Designing a minibinder against a bacterial sugar phosphate isomerase/epimerase

The binder covered an exposed strand of this bacterial sugar phosphate isomerase/epimerase, the helix beside it, and the loops around them. It was a 68-residue minibinder whose first strand paired with the target's strand while its own helix rested against the target's helix. All structures and effects on binding described here came from computer prediction, not from experiment.

Target sequence: MEAASYINQFQSKIVCFYFDCGNIMEYGWPDHWIKILGTRIAKVHIKEYSRKIAEKQGRGAGYGVKLLEGDVNWPAVMKALDDIGYNNWTTIEQPGGDSAEGLKDLYNRLTKIHAS

Starting binder sequence: MRTSRLRAILQQLSRPNGGETRLRLTLRDVETGEVKEVNFEIRRDRLRVLNDVSDDILDFVRRVFVDN

Predicted structure:
């Protein structure tokens, strides 16, 4: 039995709801997991993570960086999503949430990710 | 619209057709619990809103996603 088949059996329900690119960085590489999980990915969350900061300051600190300023390989992630034919929403929750300026910065970074 | 108490969720469609950027913005007023959803497209820096929204929400979306 291939490793991908085994993993799909144990994790498919969790991943069928959504895949968070930043969260997976604590445990592996998001582009690798996207290839393994394939079309079982129903929804994608775009979130950044810095392994560099987490190594120095603890795992929780790794989330404290802006999109494009961490260690997620966004070109590899976006290629992996394209290769599996993902054609659904990508979601960022609550960008600090209370200003036009904050949302504009977030949109500009999201645009660069999608163009990568 | 006042943005000081808003919580926003931004979504972008990963494979738009025809060169548009397809977006959905969900805004929740944390004081009232009121939720507004805006579906819109941006093509060549032009905005097209796809659902009925109030003028203040339209102005907010234009300011965030179109104005420099």
């Amino acid at each position: 039995m291939e490793a991908a088949s085994y993993i799909n059996q144990f994790q498919s329900k969790i991943v069928c709801f959504y895949f968070d690119c930043g969260n997976i960085m604590e445990y592996g590489w998001p582009d690798h997991w996207i290839k393994i999980l394939g079309t079982r990915i129903a929804k994608v969350h775009i979130k950044e993570y810095s392994r560099k900061i987490a190594e120095k300051q603890g795992r929780g600190a790794g989330y404290g960086v802006k999109l494009l300023e961490g260690d997620v390989n966004w070109p590899a992630v976006m290629k992996a999503l394209d290769d599996i034919g993902y054609n659904n929403w990508t979601t960022i929750e609550q960008p600090g949430g209370d200003s036009a300026e904050g949302l504009k910065d977030l949109y500009n970074r999201l645009t660069k990710i999608h163009a990568s | 619209m006042r943005t000081s108490r808003l919580r926003a969720i931004l979504q972008q469609l990963s494979r738009p057709n025809g060169g548009e950027t397809r977006l959905r913005l969900t805004l929740r007023d944390v004081e009232t619990g009121e939720v507004k959803e805006v579906n819109f497209e941006i093509r060549r820096d032009r905005l097209r809103v796809l659902n009925d929204v109030s003028d203040d929400i339209l102005d907010f979306v234009r300011r965030v996603f179109v104005d420099n």

Each step made replacements in the current lead, the best design up to that point, and the variant was compared with that lead.

The first step, R7E/R24Q/L25F, gave a variant predicted to bind far less strongly. Binder Arg24 had rested against target Trp89 and binder Leu25 against target Leu103, while binder Arg7 had no steady partner. The variant could not be placed reliably on the target, so the damage could not be traced to one replacement. The starting design remained the lead.

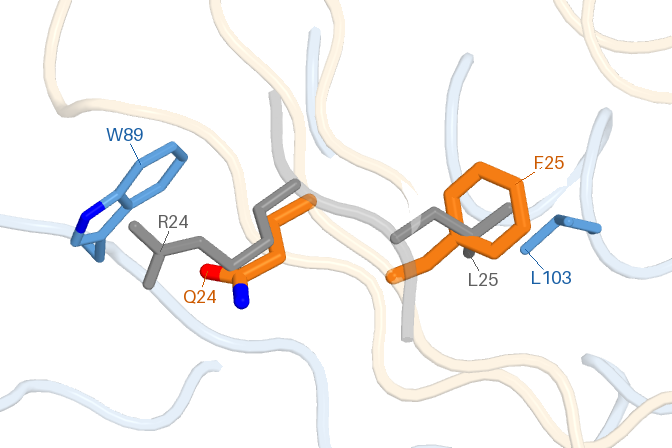
R24Q and L25F are shown with target Trp89 and Leu103, with old side chains in gray, new ones in orange and target residues in blue. In every panel, a dashed line is a polar contact in that particular model; the text goes by what most predictions agree on, which may be fewer bonds.

Compared with the current lead, the binder carrying Q11E/Q12M/S14P showed a gain in predicted affinity. On the binder's first strand, Glu11 kept the glutamine's contacts with target Trp89 and Thr91, including the hydrogen bond to Thr91, and its negative charge added a salt bridge to target Lys43. Binder Met12 preserved the backbone pairing with target Thr90 and reached further along the target helix, adding Tyr107 and Thr111 to Leu110 and His114. In the following loop, binder Pro14 gave up the serine's hydrogen bonds to target Tyr86 and Asn88 and lay against Tyr86 and His114. The salt bridge and the wider nonpolar contact were both plausible contributors. All three replacements were carried forward.

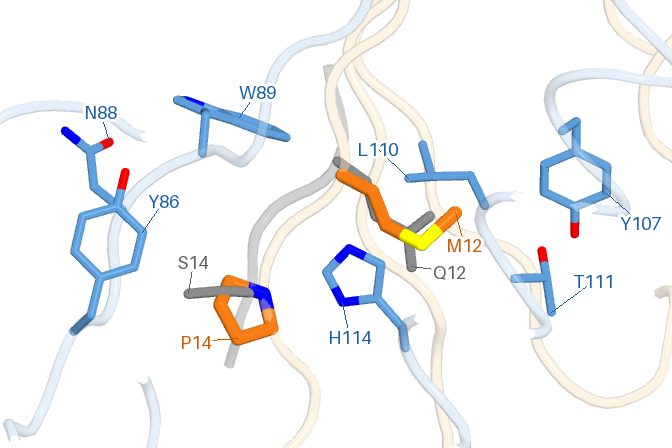
Q12M and S14P are shown with target Tyr86, Asn88, Trp89, Tyr107, Leu110, Thr111 and His114.

The affinity of the L10V/E11P variant was estimated to be far below that of the current lead. Binder Leu10 had paired its backbone with target Ile92 and set its side chain among Ile92, Leu103, Tyr107 and Leu110. Valine is shorter, and proline at position 11 lacks both the charge for target Lys43 and the backbone NH that a regular strand uses. Either could have undermined the pairing, but no reliable complex emerged to inspect. The pair was dropped.

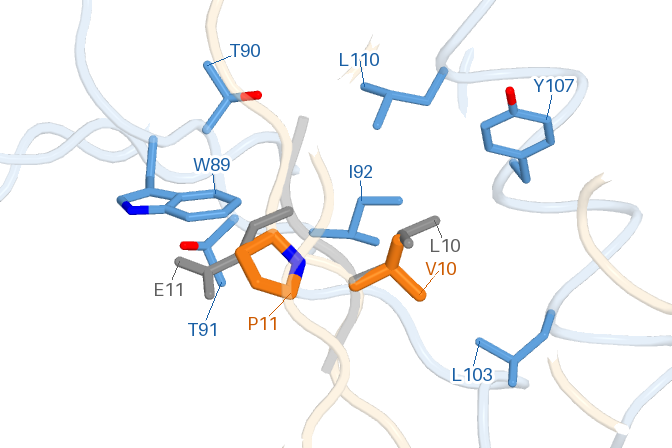
L10V and E11P are shown with target Trp89 through Ile92, Leu103, Tyr107 and Leu110.

Against the current lead, E11M/F60L was predicted to be the weaker binder. Binder Met11 still lay over target Trp89 and Thr91 but could form neither the salt bridge nor the side-chain hydrogen bond. On the binder's helix, Phe60 had covered target Ala100 and Leu103, whereas the smaller leucine only grazed Ala100. Both replacements gave something up, and neither was kept.

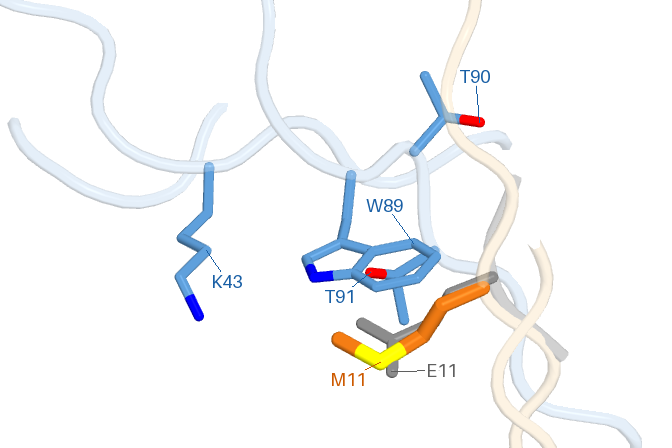
E11M is shown with target Lys43, Trp89, Thr90 and Thr91.

A8N/L13Y had a roughly neutral influence on predicted binding. Binder Asn8 exchanged the alanine's contact with target Leu103 for hydrogen bonds to the target loop at Gly97 and Asp98. Binder Tyr13 kept the leucine's contacts with target Asn88 and Trp89 and extended to Asn87. New contacts thus brought no net benefit, perhaps because polar groups must shed water to make them. The lead was unchanged.

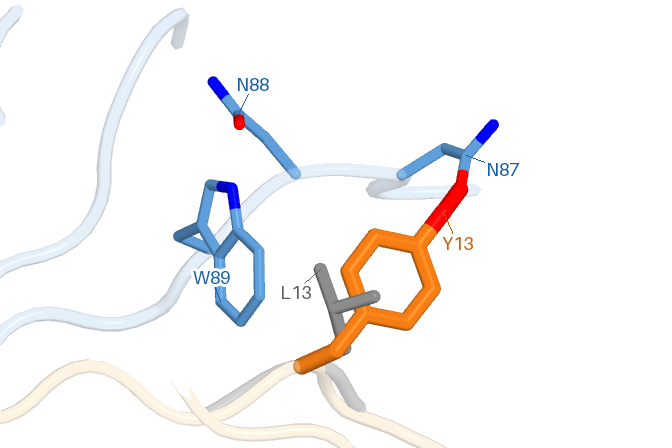
L13Y is shown with target Asn87, Asn88 and Trp89.

With M12S/F60Y, the modelled complex strengthened. Binder Ser12 retained the backbone bonds to target Thr90 but lost all of the methionine's contacts with the target helix, and binder Tyr60 touched target Ala100 but no longer Leu103. Elsewhere, binder Ala8 met target Gly97, binder Pro14 moved from target His114 toward Thr90, and binder Arg15 reached target Met78. The losses at the replaced positions did not explain the gain, though a small residue at 12 may have let the strand and loop settle differently. Evidently the methionine's reach was dispensable. This variant became the lead.

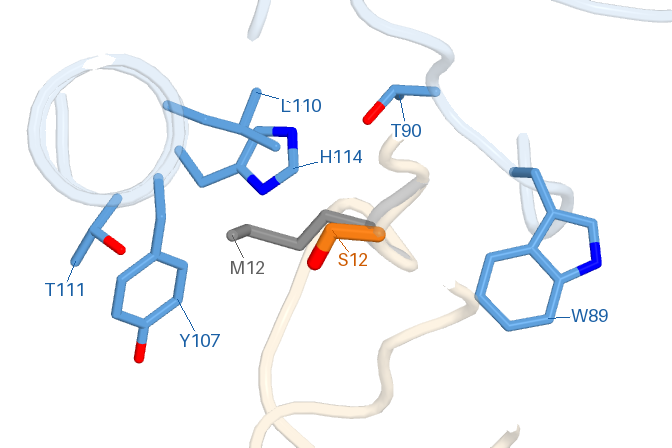
M12S is shown with target Trp89, Thr90, Tyr107, Leu110, Thr111 and His114.

The N39L/F65Y/D67N variant was expected to bind much less strongly. Binder Leu39, on the third strand, gained a contact with target Trp89. Binder Tyr65 kept the phenylalanine's contacts with target Leu103 and Tyr107 and added a hydrogen bond to the Leu103 backbone. However, binder Asn67 lost the aspartate's backbone hydrogen bond with target Lys104, binder Arg15 lost its bond to the backbone of target His114, and binder Tyr60 left target Ala100. These losses may have outweighed the additions, although the size of the drop was not obvious from them. The variant was set aside.

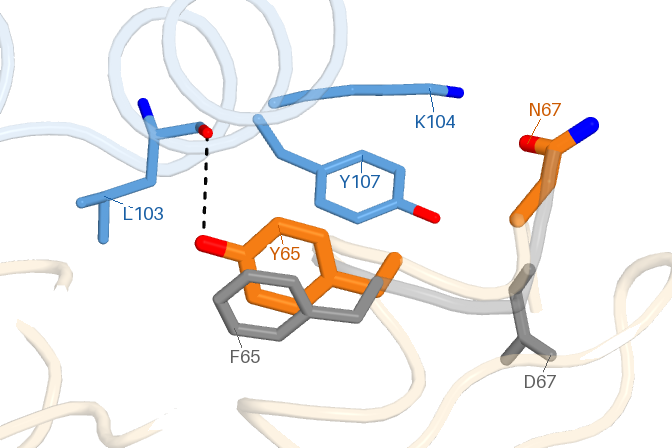
F65Y and D67N are shown with target Leu103, Lys104 and Tyr107.

Relative to the current lead, the binder carrying A8R/N68L showed a loss of computed affinity. Binder Ala8 had by now formed a backbone pairing with target Gly97. The much longer arginine lost this, bonding instead to the backbone of target Asp98 while still touching Leu103. At the binder's tail, Leu68 lay against target Ala100, Glu101 and Lys104, where the asparagine had only brushed Lys104. That extra contact apparently did not offset the changes elsewhere, which included binder Arg15 leaving target Met78 and binder Tyr60 leaving Ala100. Neither replacement was retained.

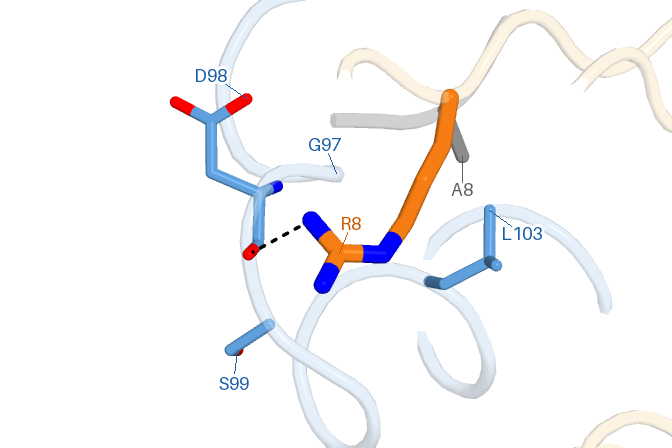
A8R is shown with target Gly97, Asp98, Ser99 and Leu103.

For F65G/V66D, affinity was estimated to be much lower than that of the current lead. Glycine removed the binder ring that had covered target Leu103 and Tyr107, and aspartate put a charge where binder Val66 had lightly touched target Lys104. Both residues are also poor helix formers, so the end of the binder's helix may have suffered. The prediction offered no dependable binding position, and the lead stood.

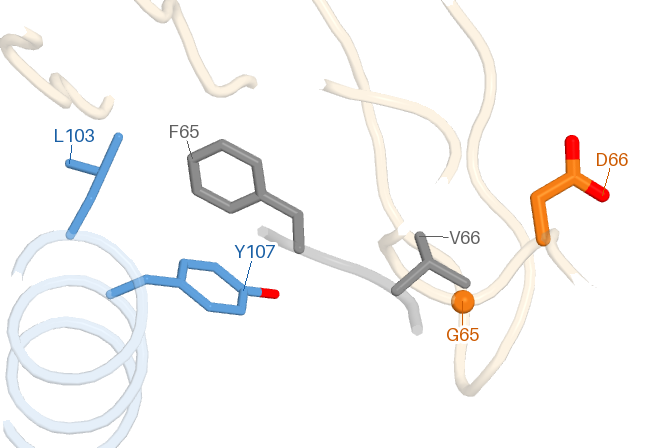
F65G and V66D are shown with target Leu103 and Tyr107, with the variant laid onto the earlier design's pose.

Versus the current lead, E11L/P14K was predicted to bind more weakly. The binder shifted, and its strand slipped out of register. Binder Leu11, with no charge for target Lys43, took over the backbone pairing with target Ile92 from binder Leu10 and faced target Pro95 and Leu110. Binder Lys14 lay against target Asn88 and Trp89, where the proline had touched Thr90. One reading was that a greasy residue at 11 could turn toward the nonpolar side, whereas glutamate helped fix the register. The variant was discarded.

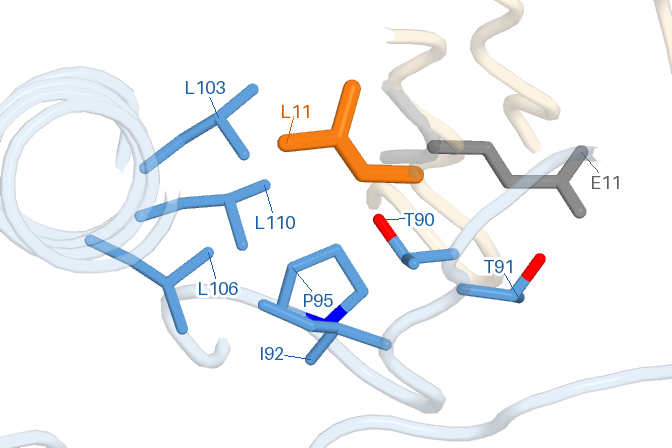
E11L is shown with target Thr90 through Ile92, Pro95, Leu103, Leu106 and Leu110.

V30R/V66I favored binding in the prediction. Binder Arg30, in a loop where valine had made no steady contact, only just reached target Asp98, and binder Ile66 lost even the valine's faint touch on target Lys104. The contacts did not explain the gain, although attraction between opposite charges or a steadier binder fold were possibilities. Both replacements entered the lead.

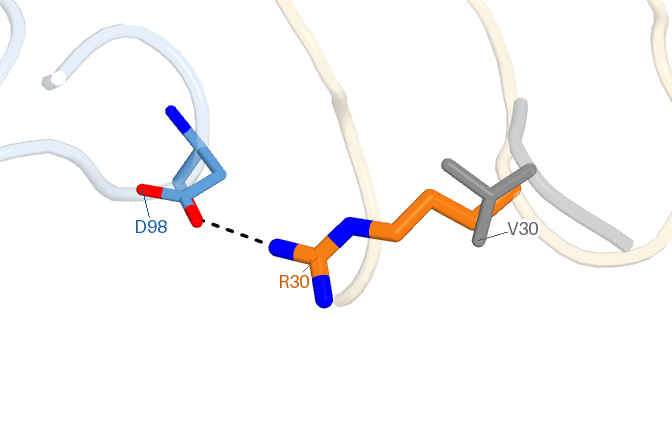
V30R is shown with target Asp98.

With E11K/R15Y, the modelled complex weakened greatly. Binder Lys11 still lay over target Trp89 and Thr91, but it lost the hydrogen bond to Thr91 and replaced the salt bridge partner of target Lys43 with a like charge. In the lead, binder Arg15 had rested against target Met78, formed a salt bridge with Asp82 and bonded to the His114 backbone. Tyrosine held none of these. Losing a charge pair at each position probably accounted for the drop, and the lead was retained.

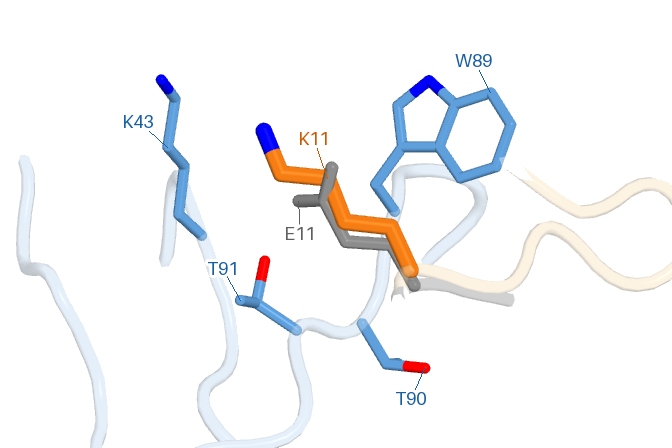
E11K is shown with target Lys43, Trp89, Thr90 and Thr91.

The L10I/F65L variant was predicted to bind far less strongly, conservative though both replacements were. Binder Ile10 kept the leucine's backbone pairing and its contacts with target Ile92 and Tyr107, and it added Leu110. Binder Leu65 still touched target Tyr107 but no longer Leu103. Further away, binder Arg15 lost its hold on target Met78, Asp82 and His114, despite new hydrogen bonds from binder Ser12 to target Thr90 and His114. Small changes in nonpolar shape may therefore have been felt across the interface. The pair was rejected.

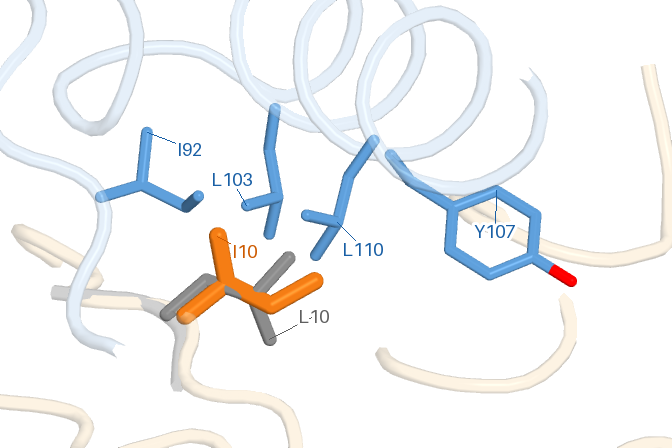
L10I is shown with target Ile92, Leu103, Tyr107 and Leu110.

Compared with the current lead, the binder carrying L13Y/R15M showed a large loss of predicted affinity. Binder Tyr13 again touched target Asn87, Asn88 and Trp89, this time with a hydrogen bond to Asn87. Binder Met15, long but uncharged, merely skimmed target Asp82 and lost the arginine's other contacts. Since L13Y had been tolerated earlier alongside A8N, the loss of Arg15 was the likelier cause. The lead stayed as it was.

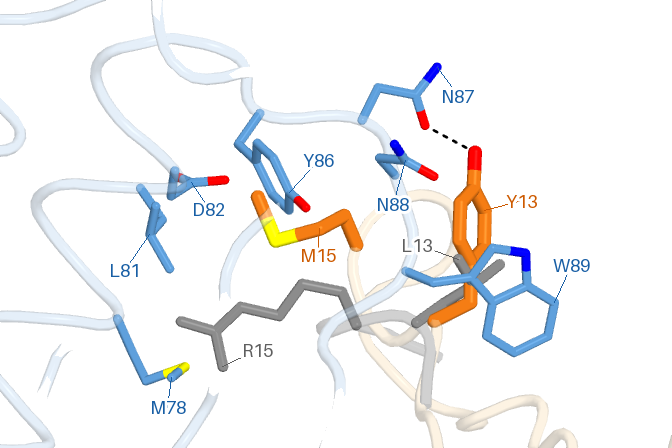
L13Y and R15M are shown with target Met78, Leu81, Asp82 and Tyr86 through Trp89.

The affinity of L6R/I42V was estimated to be lower than that of the current lead. Binder Leu6 had made only glancing contact with target Gly97 and Asp98, and arginine formed no salt bridge there, just brushing Asp98. Nearby, binder Ala8 traded its pairing with Gly97 for a hydrogen bond to Asp98. On the binder's third strand, Val42, a carbon short of isoleucine, scarcely reached target Tyr107. Either the disturbed strand or the thinner packing could have been responsible, and neither replacement was kept.

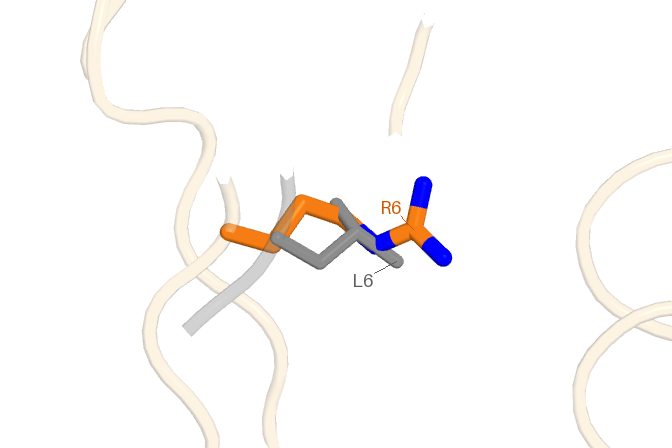
L6R is shown with no target residue close enough to be drawn.

Against the current lead, S12T/R24Y was predicted to be the weaker binder. Binder Thr12 kept the backbone bonds to target Thr90, added a side-chain hydrogen bond to it and touched target Leu110. Binder Tyr24 stayed against target Trp89 and removed the arginine's like charge from beside target Lys43. These changes looked helpful, so the contacts did not explain the result. The variant was not adopted.

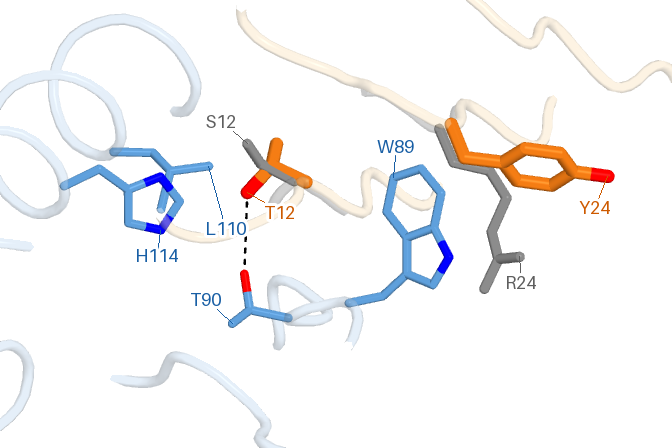
S12T and R24Y are shown with target Trp89, Thr90, Leu110 and His114.

The best design overall was thus the lead that emerged from V30R/V66I, which differed from the start by Q11E/Q12S/S14P/V30R/F60Y/V66I. It was predicted to bind far better than the starting design, and its interface was modelled with confidence.

Final binder sequence: MRTSRLRAILESLPRPNGGETRLRLTLRDRETGEVKEVNFEIRRDRLRVLNDVSDDILDYVRRVFIDN

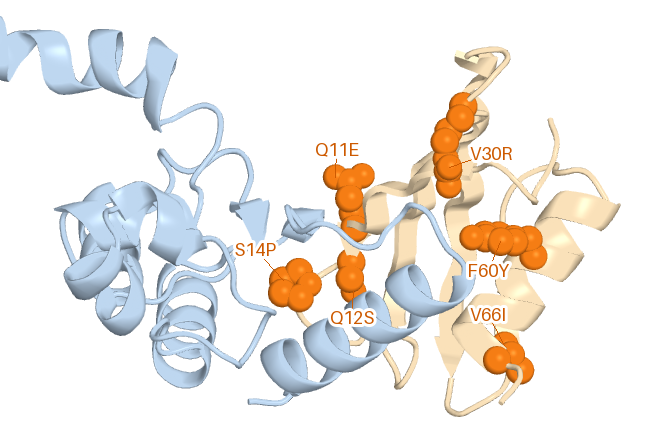
The whole final complex is shown with the target in pale blue, the binder in pale orange and the side chains that differ from the start as orange spheres.

Because replacements always came in groups, the preferences at single positions remained inferences. The predictions favored a binder strand held in register, with the backbones of Ala8, Leu10 and Ser12 paired to target Gly97, Ile92 and Thr90. Position 12 did not need a large side chain. They also favored an acid at binder position 11 for target Lys43 and Thr91, and arginine at 15 for target Met78, Asp82 and His114. Every variant that replaced Glu11 or Arg15 fared worse.

Around target Leu103 and Tyr107, the predictions favored closely fitted nonpolar side chains, namely binder Leu10, Ile42 and Phe65, accompanied by Leu23, Leu25 and Val64. An aromatic residue at binder position 60 suited target Ala100, while binder Leu13, Arg22 and Arg24 covered target Trp89. The predictions argued against proline within the pairing strand, uncharged or positive residues facing target Lys43, and trimming or reshaping the nonpolar cluster. Extra contacts alone were no assurance of better predicted binding.